# Designing a minibinder for a MoaD/ThiS family protein

Target, a MoaD/ThiS family protein from Verrucomicrobiales: MPTIAFSKNIRTHVDVDRTAVAGKTVREALDSVLETQPKLGSYLLDDAGGVRKHVAIFINGESIRDREKLSDAVAESDEIFVMQALSGG

Starting binder, 84 residues: SEAEFRRIIQQFKDSLLDLKGYMGPKVQKVLEEIIRALDAGDYAEIRRIIERAERDPGMARPLAFVGIMKQGFLDRMEAAERAQ

Folding the sequences together gives this model.
Amino acid sequence: MPTIAFSKNIRTHVDVDRTAVAGKTVREALDSVLETQPKLGSYLLDDAGGVRKHVAIFINGESIRDREKLSDAVAESDEIFVMQALSGG
Amino acid sequence: SEAEFRRIIQQFKDSLLDLKGYMGPKVQKVLEEIIRALDAGDYAEIRRIIERAERDPGMARPLAFVGIMKQGFLDRMEAAERAQ
């Protein structure tokens, strides 16, 4: 199963640890986490369901290509990393 | 306050170290250069490091996000300066 991990600044708002996830796309993997931690949705996603400007998603250290539909493929051994940048003021 | 500036600097450094743990070797080297510049207090050098590294087409997307992180750091430092 692929794994997903979250940056420390996300984990200060929502108690999510690195975990194995189901799914074959980034969308499916995130939806799996959101079922158990629905509060993450407002920190990660915009109103259209894409990823927010100050959030990045990486698969094995490579930025995803589809920030709107999150359709990037996820293989069984992949590591997904989700990070939020700290903003000013 | 001096303590607030140190906290903001440490938070940015911790974010860079956090990201580094999930990146490939090329991005790791760039993040290490940024961390050294941060430790030296040379914030203009951070911008130059990012600009040089972005010339590599394979680096543009991960470094765009590092640029967002850097701007957030600078904005927070400026806000802390104005608050004293």
């Amino acid at each position: 199963m692929p794994t997903i991990a979250f940056s420390k600044n996300i984990r200060t708002h929502v108690d999510v640890d690195r975990t194995a996830v189901a799914g074959k796309t980034v969308r499916e993997a995130l939806d799996s986490v959101l079922e158990t931690q629905p509060k993450l949705g407002s920190y990660l996603l915009d109103d259209a369901g894409g990823v927010r400007k100050h959030v990045a998603i990486f698969i094995n250290g490579e930025s995803i290509r589809d920030r709107e539909k999150l359709s990037d493929a996820v293989a069984e051994s992949d590591e997904i990393f989700v990070m939020q940048a700290l903003s000013g003021g | 306050s001096e303590a607030e500036f140190r906290r903001i600097i440490q938070q940015f450094k911790d974010s860079l170290l956090d990201l580094k743990g999930y990146m490939g070797p090329k991005v790791q080297k760039v993040l290490e250069e940024i961390i050294r510049a941060l430790d030296a207090g040379d914030y203009a050098e951070i911008r130059r490091i990012i600009e040089r590294a972005e010339r590599d087409p394979g680096m543009a997307r991960p470094l765009a996000f590092v640029g967002i992180m850097k701007q957030g750091f600078l904005d927070r430092m400026e806000a802390a300066e104005r608050a004293q």

The site centred on the target's strand residues Val55, Ala56, Phe58, Phe81 and Met83. Around them lay Ser7 and Lys8, a loop running from Asn60 to Arg65, and the tail from Ala85 to Gly88. The binder met this surface mainly with helices 1 and 4. Every structure and binding outcome here was computed, not measured.

## 1. Glu2Gln and Pro62Val

Binder Glu2, in helix 1, had no steady target contact, while Pro62, in helix 4, grazed target Phe58 and Ser63. The variant scored above the starting design and became the parent sequence. Gln2 still made no lasting contact, but Val62 packed against target Phe58. Better hydrophobic cover of that ring was a plausible reason, though neither mutation was tried alone.

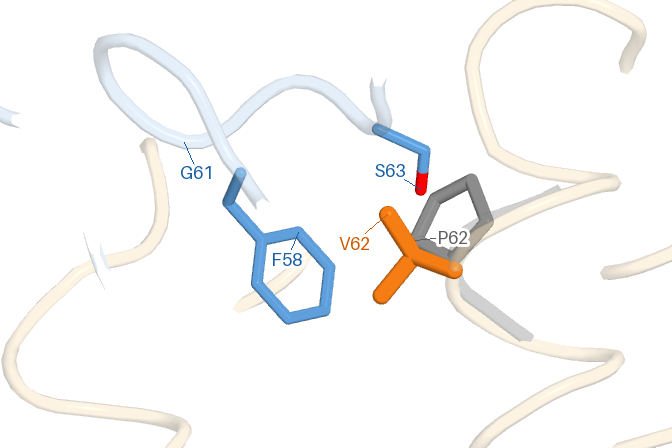
Pro62Val with target Phe58, Gly61 and Ser63, showing the old side chain in gray, the new in orange and target residues in blue. Throughout, dashed lines are the polar contacts of just the one model drawn; a bond that most other predictions lack is treated as absent in the text.

## 2. Leu19Glu and Arg61Leu

Binder Leu19, in helix 1, rested on target Phe58 and Met83; Arg61, in helix 4, touched target Ser63 near the like-charged Arg65. This pair scored far below the parent sequence. The binder shifted, with Glu19 reaching target Ser7 and the Lys8 backbone, and Leu61 meeting target Phe58. A carboxylate probably suited the hydrophobic patch poorly, but losing Arg61 may also have mattered.

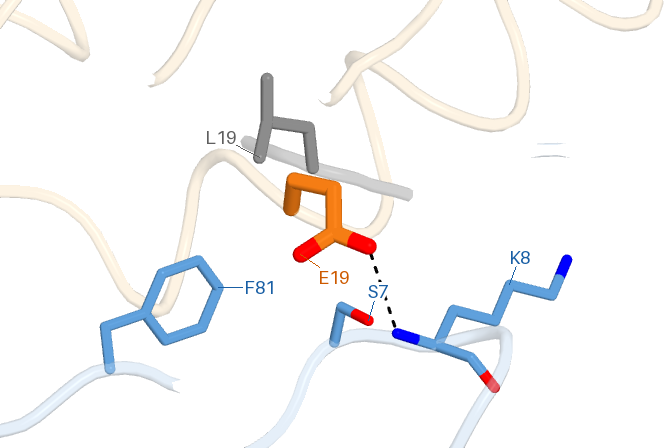
Leu19Glu with target Ser7, Lys8 and Phe81, the old binder overlaid on the new pose.

## 3. Arg76Ser and Ala79Asn

In helix 4, binder Arg76 lay along target Leu86, Ser87 and Gly88, whereas Ala79 had no regular partner. The variant scored below the parent sequence. Ser76 only brushed target Gly88, which gained a backbone hydrogen bond from binder Asn79 and contact with binder Asp75. These apparently could not replace a long side chain against the tail.

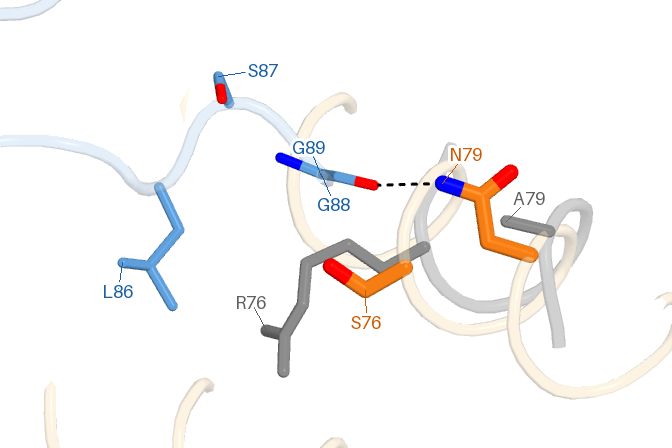
Arg76Ser and Ala79Asn beside target Leu86 through Gly89.

## 4. Met23Tyr and Gly72Leu

The binder's loop residue Met23 contacted target Phe58 and Gly61, and Gly72, in helix 4, skimmed the target's tail. Together the mutations scored far below the parent sequence. No reliable pose emerged, so crowding by either larger side chain was only a possibility.

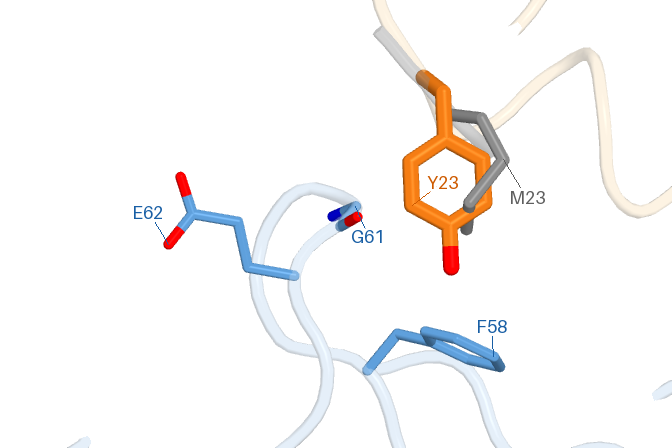
Met23Tyr overlaid on the earlier pose, with target Phe58, Gly61 and Glu62.

## 5. Gln11Asn and Phe65Tyr

Binder Gln11, in helix 1, lightly touched target Leu86; Phe65, in helix 4, sat among target His54, Val55, Ala56, Met83 and Ala85. The result scored far below the parent sequence. In a displaced pose, Asn11 lost contact, Tyr65 hydrogen-bonded to target Arg67, and binder Leu19 left target Phe58. The added hydroxyl's need for a polar partner may have driven the move.

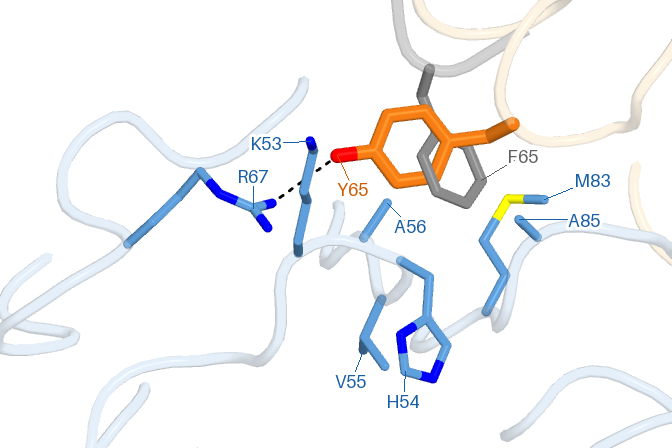
Phe65Tyr among target Val55, Ala56, Arg67 and Met83.

## 6. Arg61Trp and Arg76Lys

Binder Arg61 met target Ser63, and Arg76 followed the target's tail. With both replaced, the design scored far below the parent sequence. It could not be placed with confidence, leaving no contacts to explain the drop.

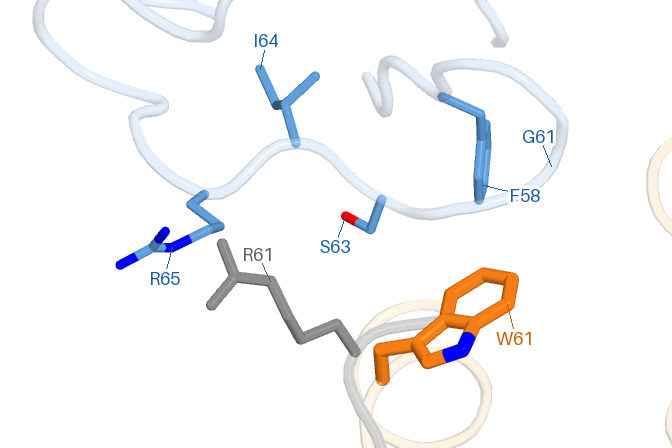
Arg61Trp near target Phe58, Ser63 and Arg65.

## 7. Phe65His and Gly72Pro

Binder Phe65 covered the patch around target Ala56 and Met83, while Gly72 just reached the tail. This variant scored far below the parent sequence. The pose changed, and both new residues made only glancing contacts. Histidine may have been too small and polar for the patch, and proline may have distorted helix 4.

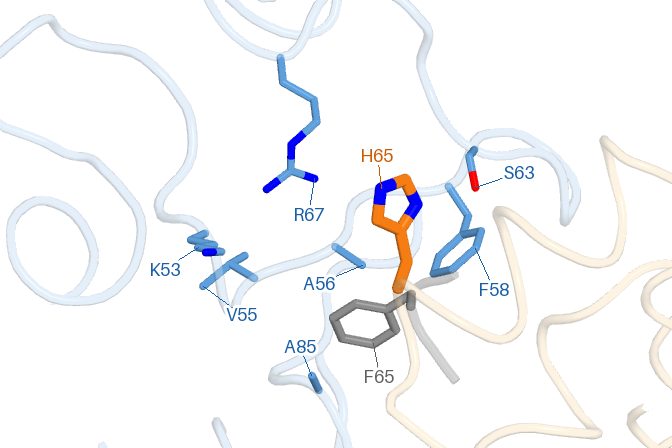
Phe65His with target Ala56, Ser63, Arg67 and Ala85.

## 8. Ser15Asp and Tyr22Gln

In helix 1, binder Ser15 grazed target Met83 and Leu86, and Tyr22 leaned on target Ala5, Glu79 and Phe81. The variant scored about level with the parent sequence and was not kept. Asp15 hydrogen-bonded to target Asn9 and packed against Met83, while Gln22 retained only target Phe81. A gain and a loss may have cancelled.

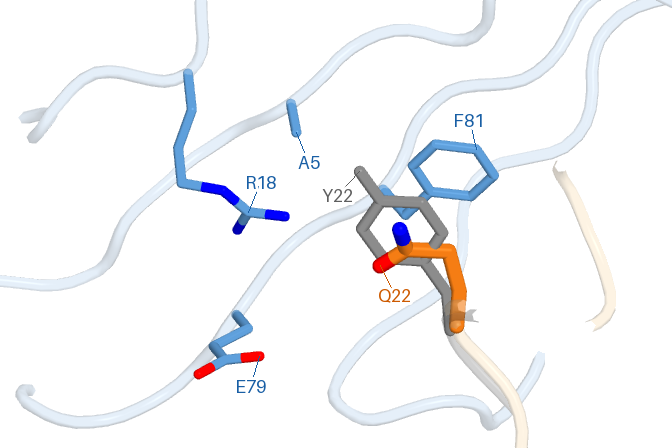
Tyr22Gln beside target Ala5, Glu79 and Phe81.

## 9. Met23Phe and Phe65Leu

Binder Met23 lay against target Phe58 and Gly61, and Phe65 against the patch around target Ala56. The pair scored far below the parent sequence. Without a trustworthy pose, the cause stayed open: a rigid ring at position 23, a lost ring at 65, or both.

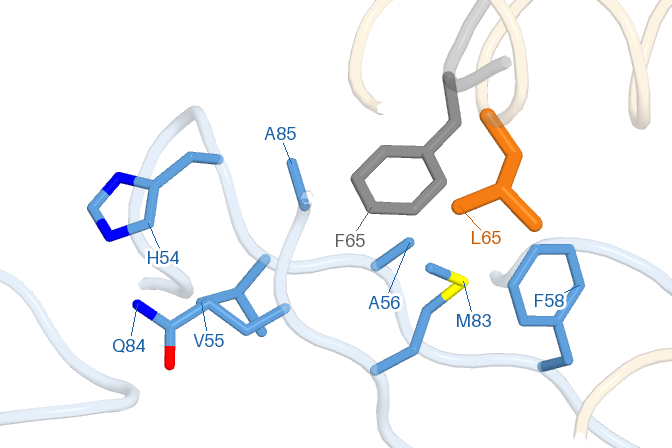
Phe65Leu among target Val55, Ala56, Met83 and Ala85.

## 10. Ser15Asp and Asp18Glu

Binder Ser15 made slight contact with target Met83 and Leu86. One turn along, Asp18 touched target Ser7 and Lys8, hydrogen-bonding to the latter's backbone. The variant scored above the parent sequence and replaced it. Asp15 again engaged target Asn9 and Met83. Glu18 kept the backbone bond, reached target Phe81 and formed a salt bridge with target Arg11. Glutamate's extra methylene probably supplied that reach, although both mutations may have contributed.

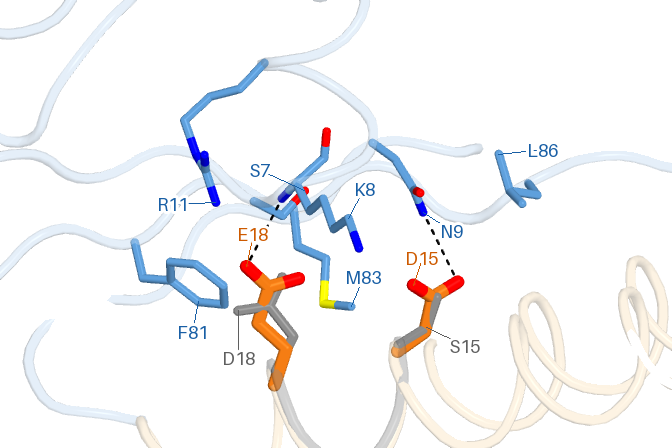
Ser15Asp and Asp18Glu with target Lys8, Asn9, Arg11, Phe81 and Met83.

## 11. Gln2Glu and Tyr22His

Binder Gln2 had no steady partner, and Tyr22 rested on target Glu79 and Phe81. The variant scored roughly even with the parent sequence, which stayed. Glu2 remained off the interface and His22 held target Phe81, suggesting that the Glu79 contact was dispensable.

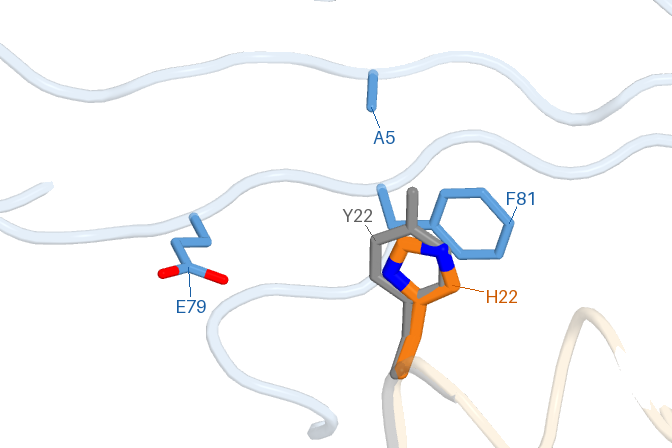
Tyr22His beside target Ala5, Glu79 and Phe81.

## 12. Tyr22Leu and Met69Glu

Binder Tyr22 contacted target Glu79 and Phe81; Met69, in helix 4, touched target Ala85. These mutations scored far below the parent sequence. Leu22 kept both partners, but Glu69 had none, the pose moved, and binder Phe65 lost target Val55 and Met83. Because position 22 had tolerated other changes, a charge beside the hydrophobic patch seemed the likelier cause.

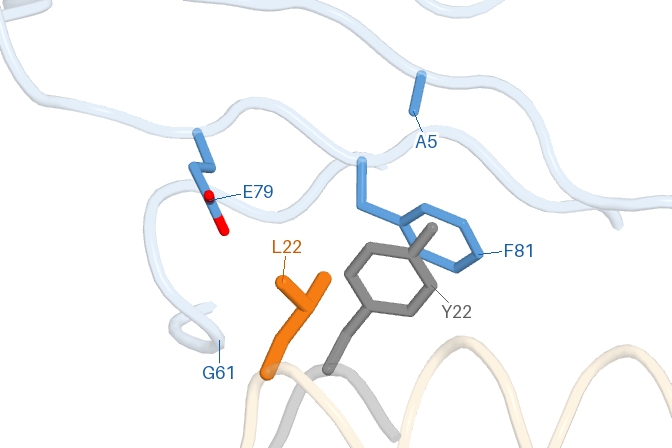
Tyr22Leu with target Ala5, Gly61, Glu79 and Phe81.

## 13. Val62Ala and Ile68Leu

In helix 4, binder Val62 met target Phe58, and Ile68 met target His54. Scoring about the same as the parent sequence, the variant was not carried forward. The Ala62 backbone hydrogen-bonded to target Ser63, Leu68 moved to target Lys53, and further bonds formed to the backbone of target Gly61 and Ile64. These may have offset the lost packing.

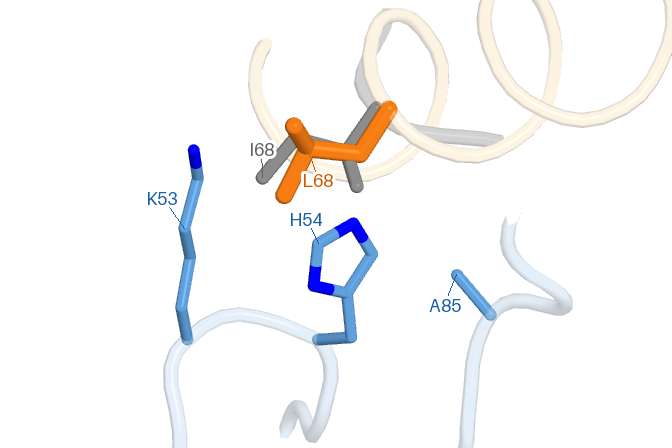
Ile68Leu near target Lys53, His54 and Ala85.

## 14. Glu18Leu and Met23Tyr

Binder Glu18 bonded to target Arg11 and the Lys8 backbone, while Met23 touched target Phe58 and Gly61. The variant scored far below the parent sequence. No dependable pose was found. Leucine could not have made those polar bonds, and a ring at position 23 was again suspect.

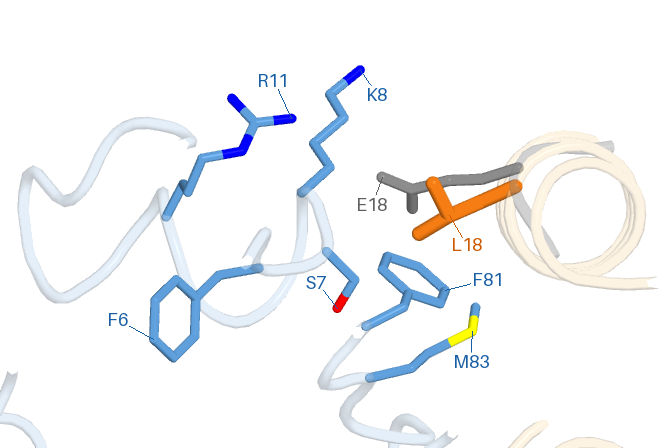
Glu18Leu overlaid on the earlier pose, with target Ser7, Lys8, Arg11 and Phe81.

## 15. Gln11Met and Arg61Ala

Binder Gln11 lay against target Leu86, and Arg61 touched target Ser63 and hydrogen-bonded to its backbone. This design scored far below the parent sequence. Met11 kept its partner, but in a shifted pose Ala61 replaced binder Val62 on target Phe58. Leu61 had also moved onto that ring, so Arg61 may have helped position the binder despite the nearby positive charge.

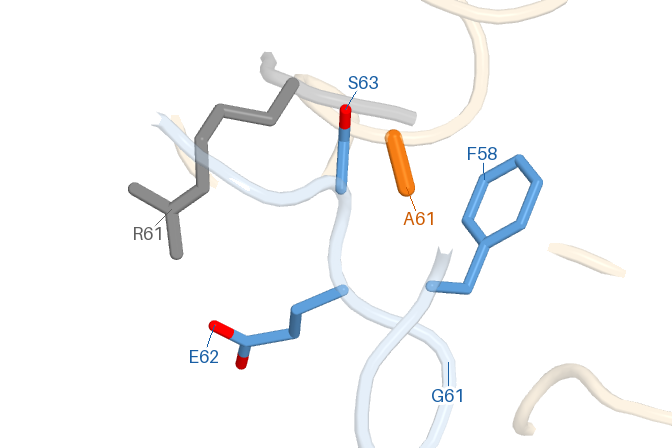
Arg61Ala with target Phe58 and Ser63, the old binder overlaid on the new pose.

## 16. Phe65Trp and Asp75Asn

Binder Phe65 contacted target Val55, Ala56, Met83 and Ala85; Asp75, also in helix 4, touched target Gly88. The variant scored about on a par with the parent sequence, which was retained. Asn75 kept its contact, and Trp65 additionally reached target His54, Phe58 and Gln84. Binder Ile68 lost target His54, so the larger ring may partly have taken over existing packing.

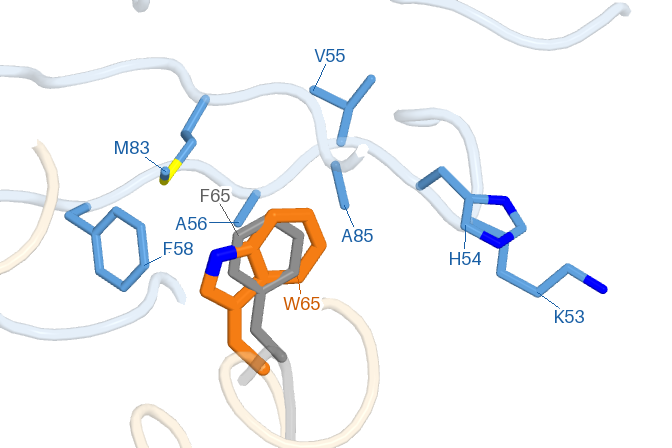
Phe65Trp among target His54, Val55, Ala56, Phe58, Met83 and Ala85.

## The best design

Variant 10 was best overall, carrying Glu2Gln, Ser15Asp, Asp18Glu and Pro62Val. It scored far above the starting design, with a confidently predicted interface.

Its sequence: SQAEFRRIIQQFKDDLLELKGYMGPKVQKVLEEIIRALDAGDYAEIRRIIERAERDPGMARVLAFVGIMKQGFLDRMEAAERAQ

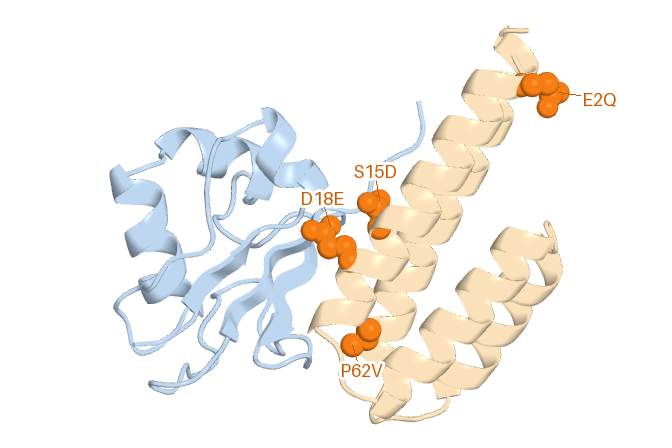
The whole complex, with the target pale blue, the binder pale orange and side chains that differ from the start as orange spheres.

## What this target wants from a binder

The predictions favored a hydrophobic centre, with binder Leu19, Met23 and Val62 around target Phe58, and a large aromatic, Phe or Trp, at binder position 65 over target Val55, Ala56 and Met83. At the rim they favored binder Asp15 and Glu18 facing target Asn9 and Arg11, binder Arg61 against target Ser63, and binder Arg76 along the tail. Binder position 22 accepted His or Gln, and Ala62 with Leu68 was tolerated.

Since mutations came in pairs, individual preferences remained inferences. The predictions disfavored designs with acidic residues at binder positions 19 or 69, aromatics at 23, Tyr, His or Leu at 65, Leu or Pro in place of Gly72, or any of the tested replacements for Arg61 and Arg76.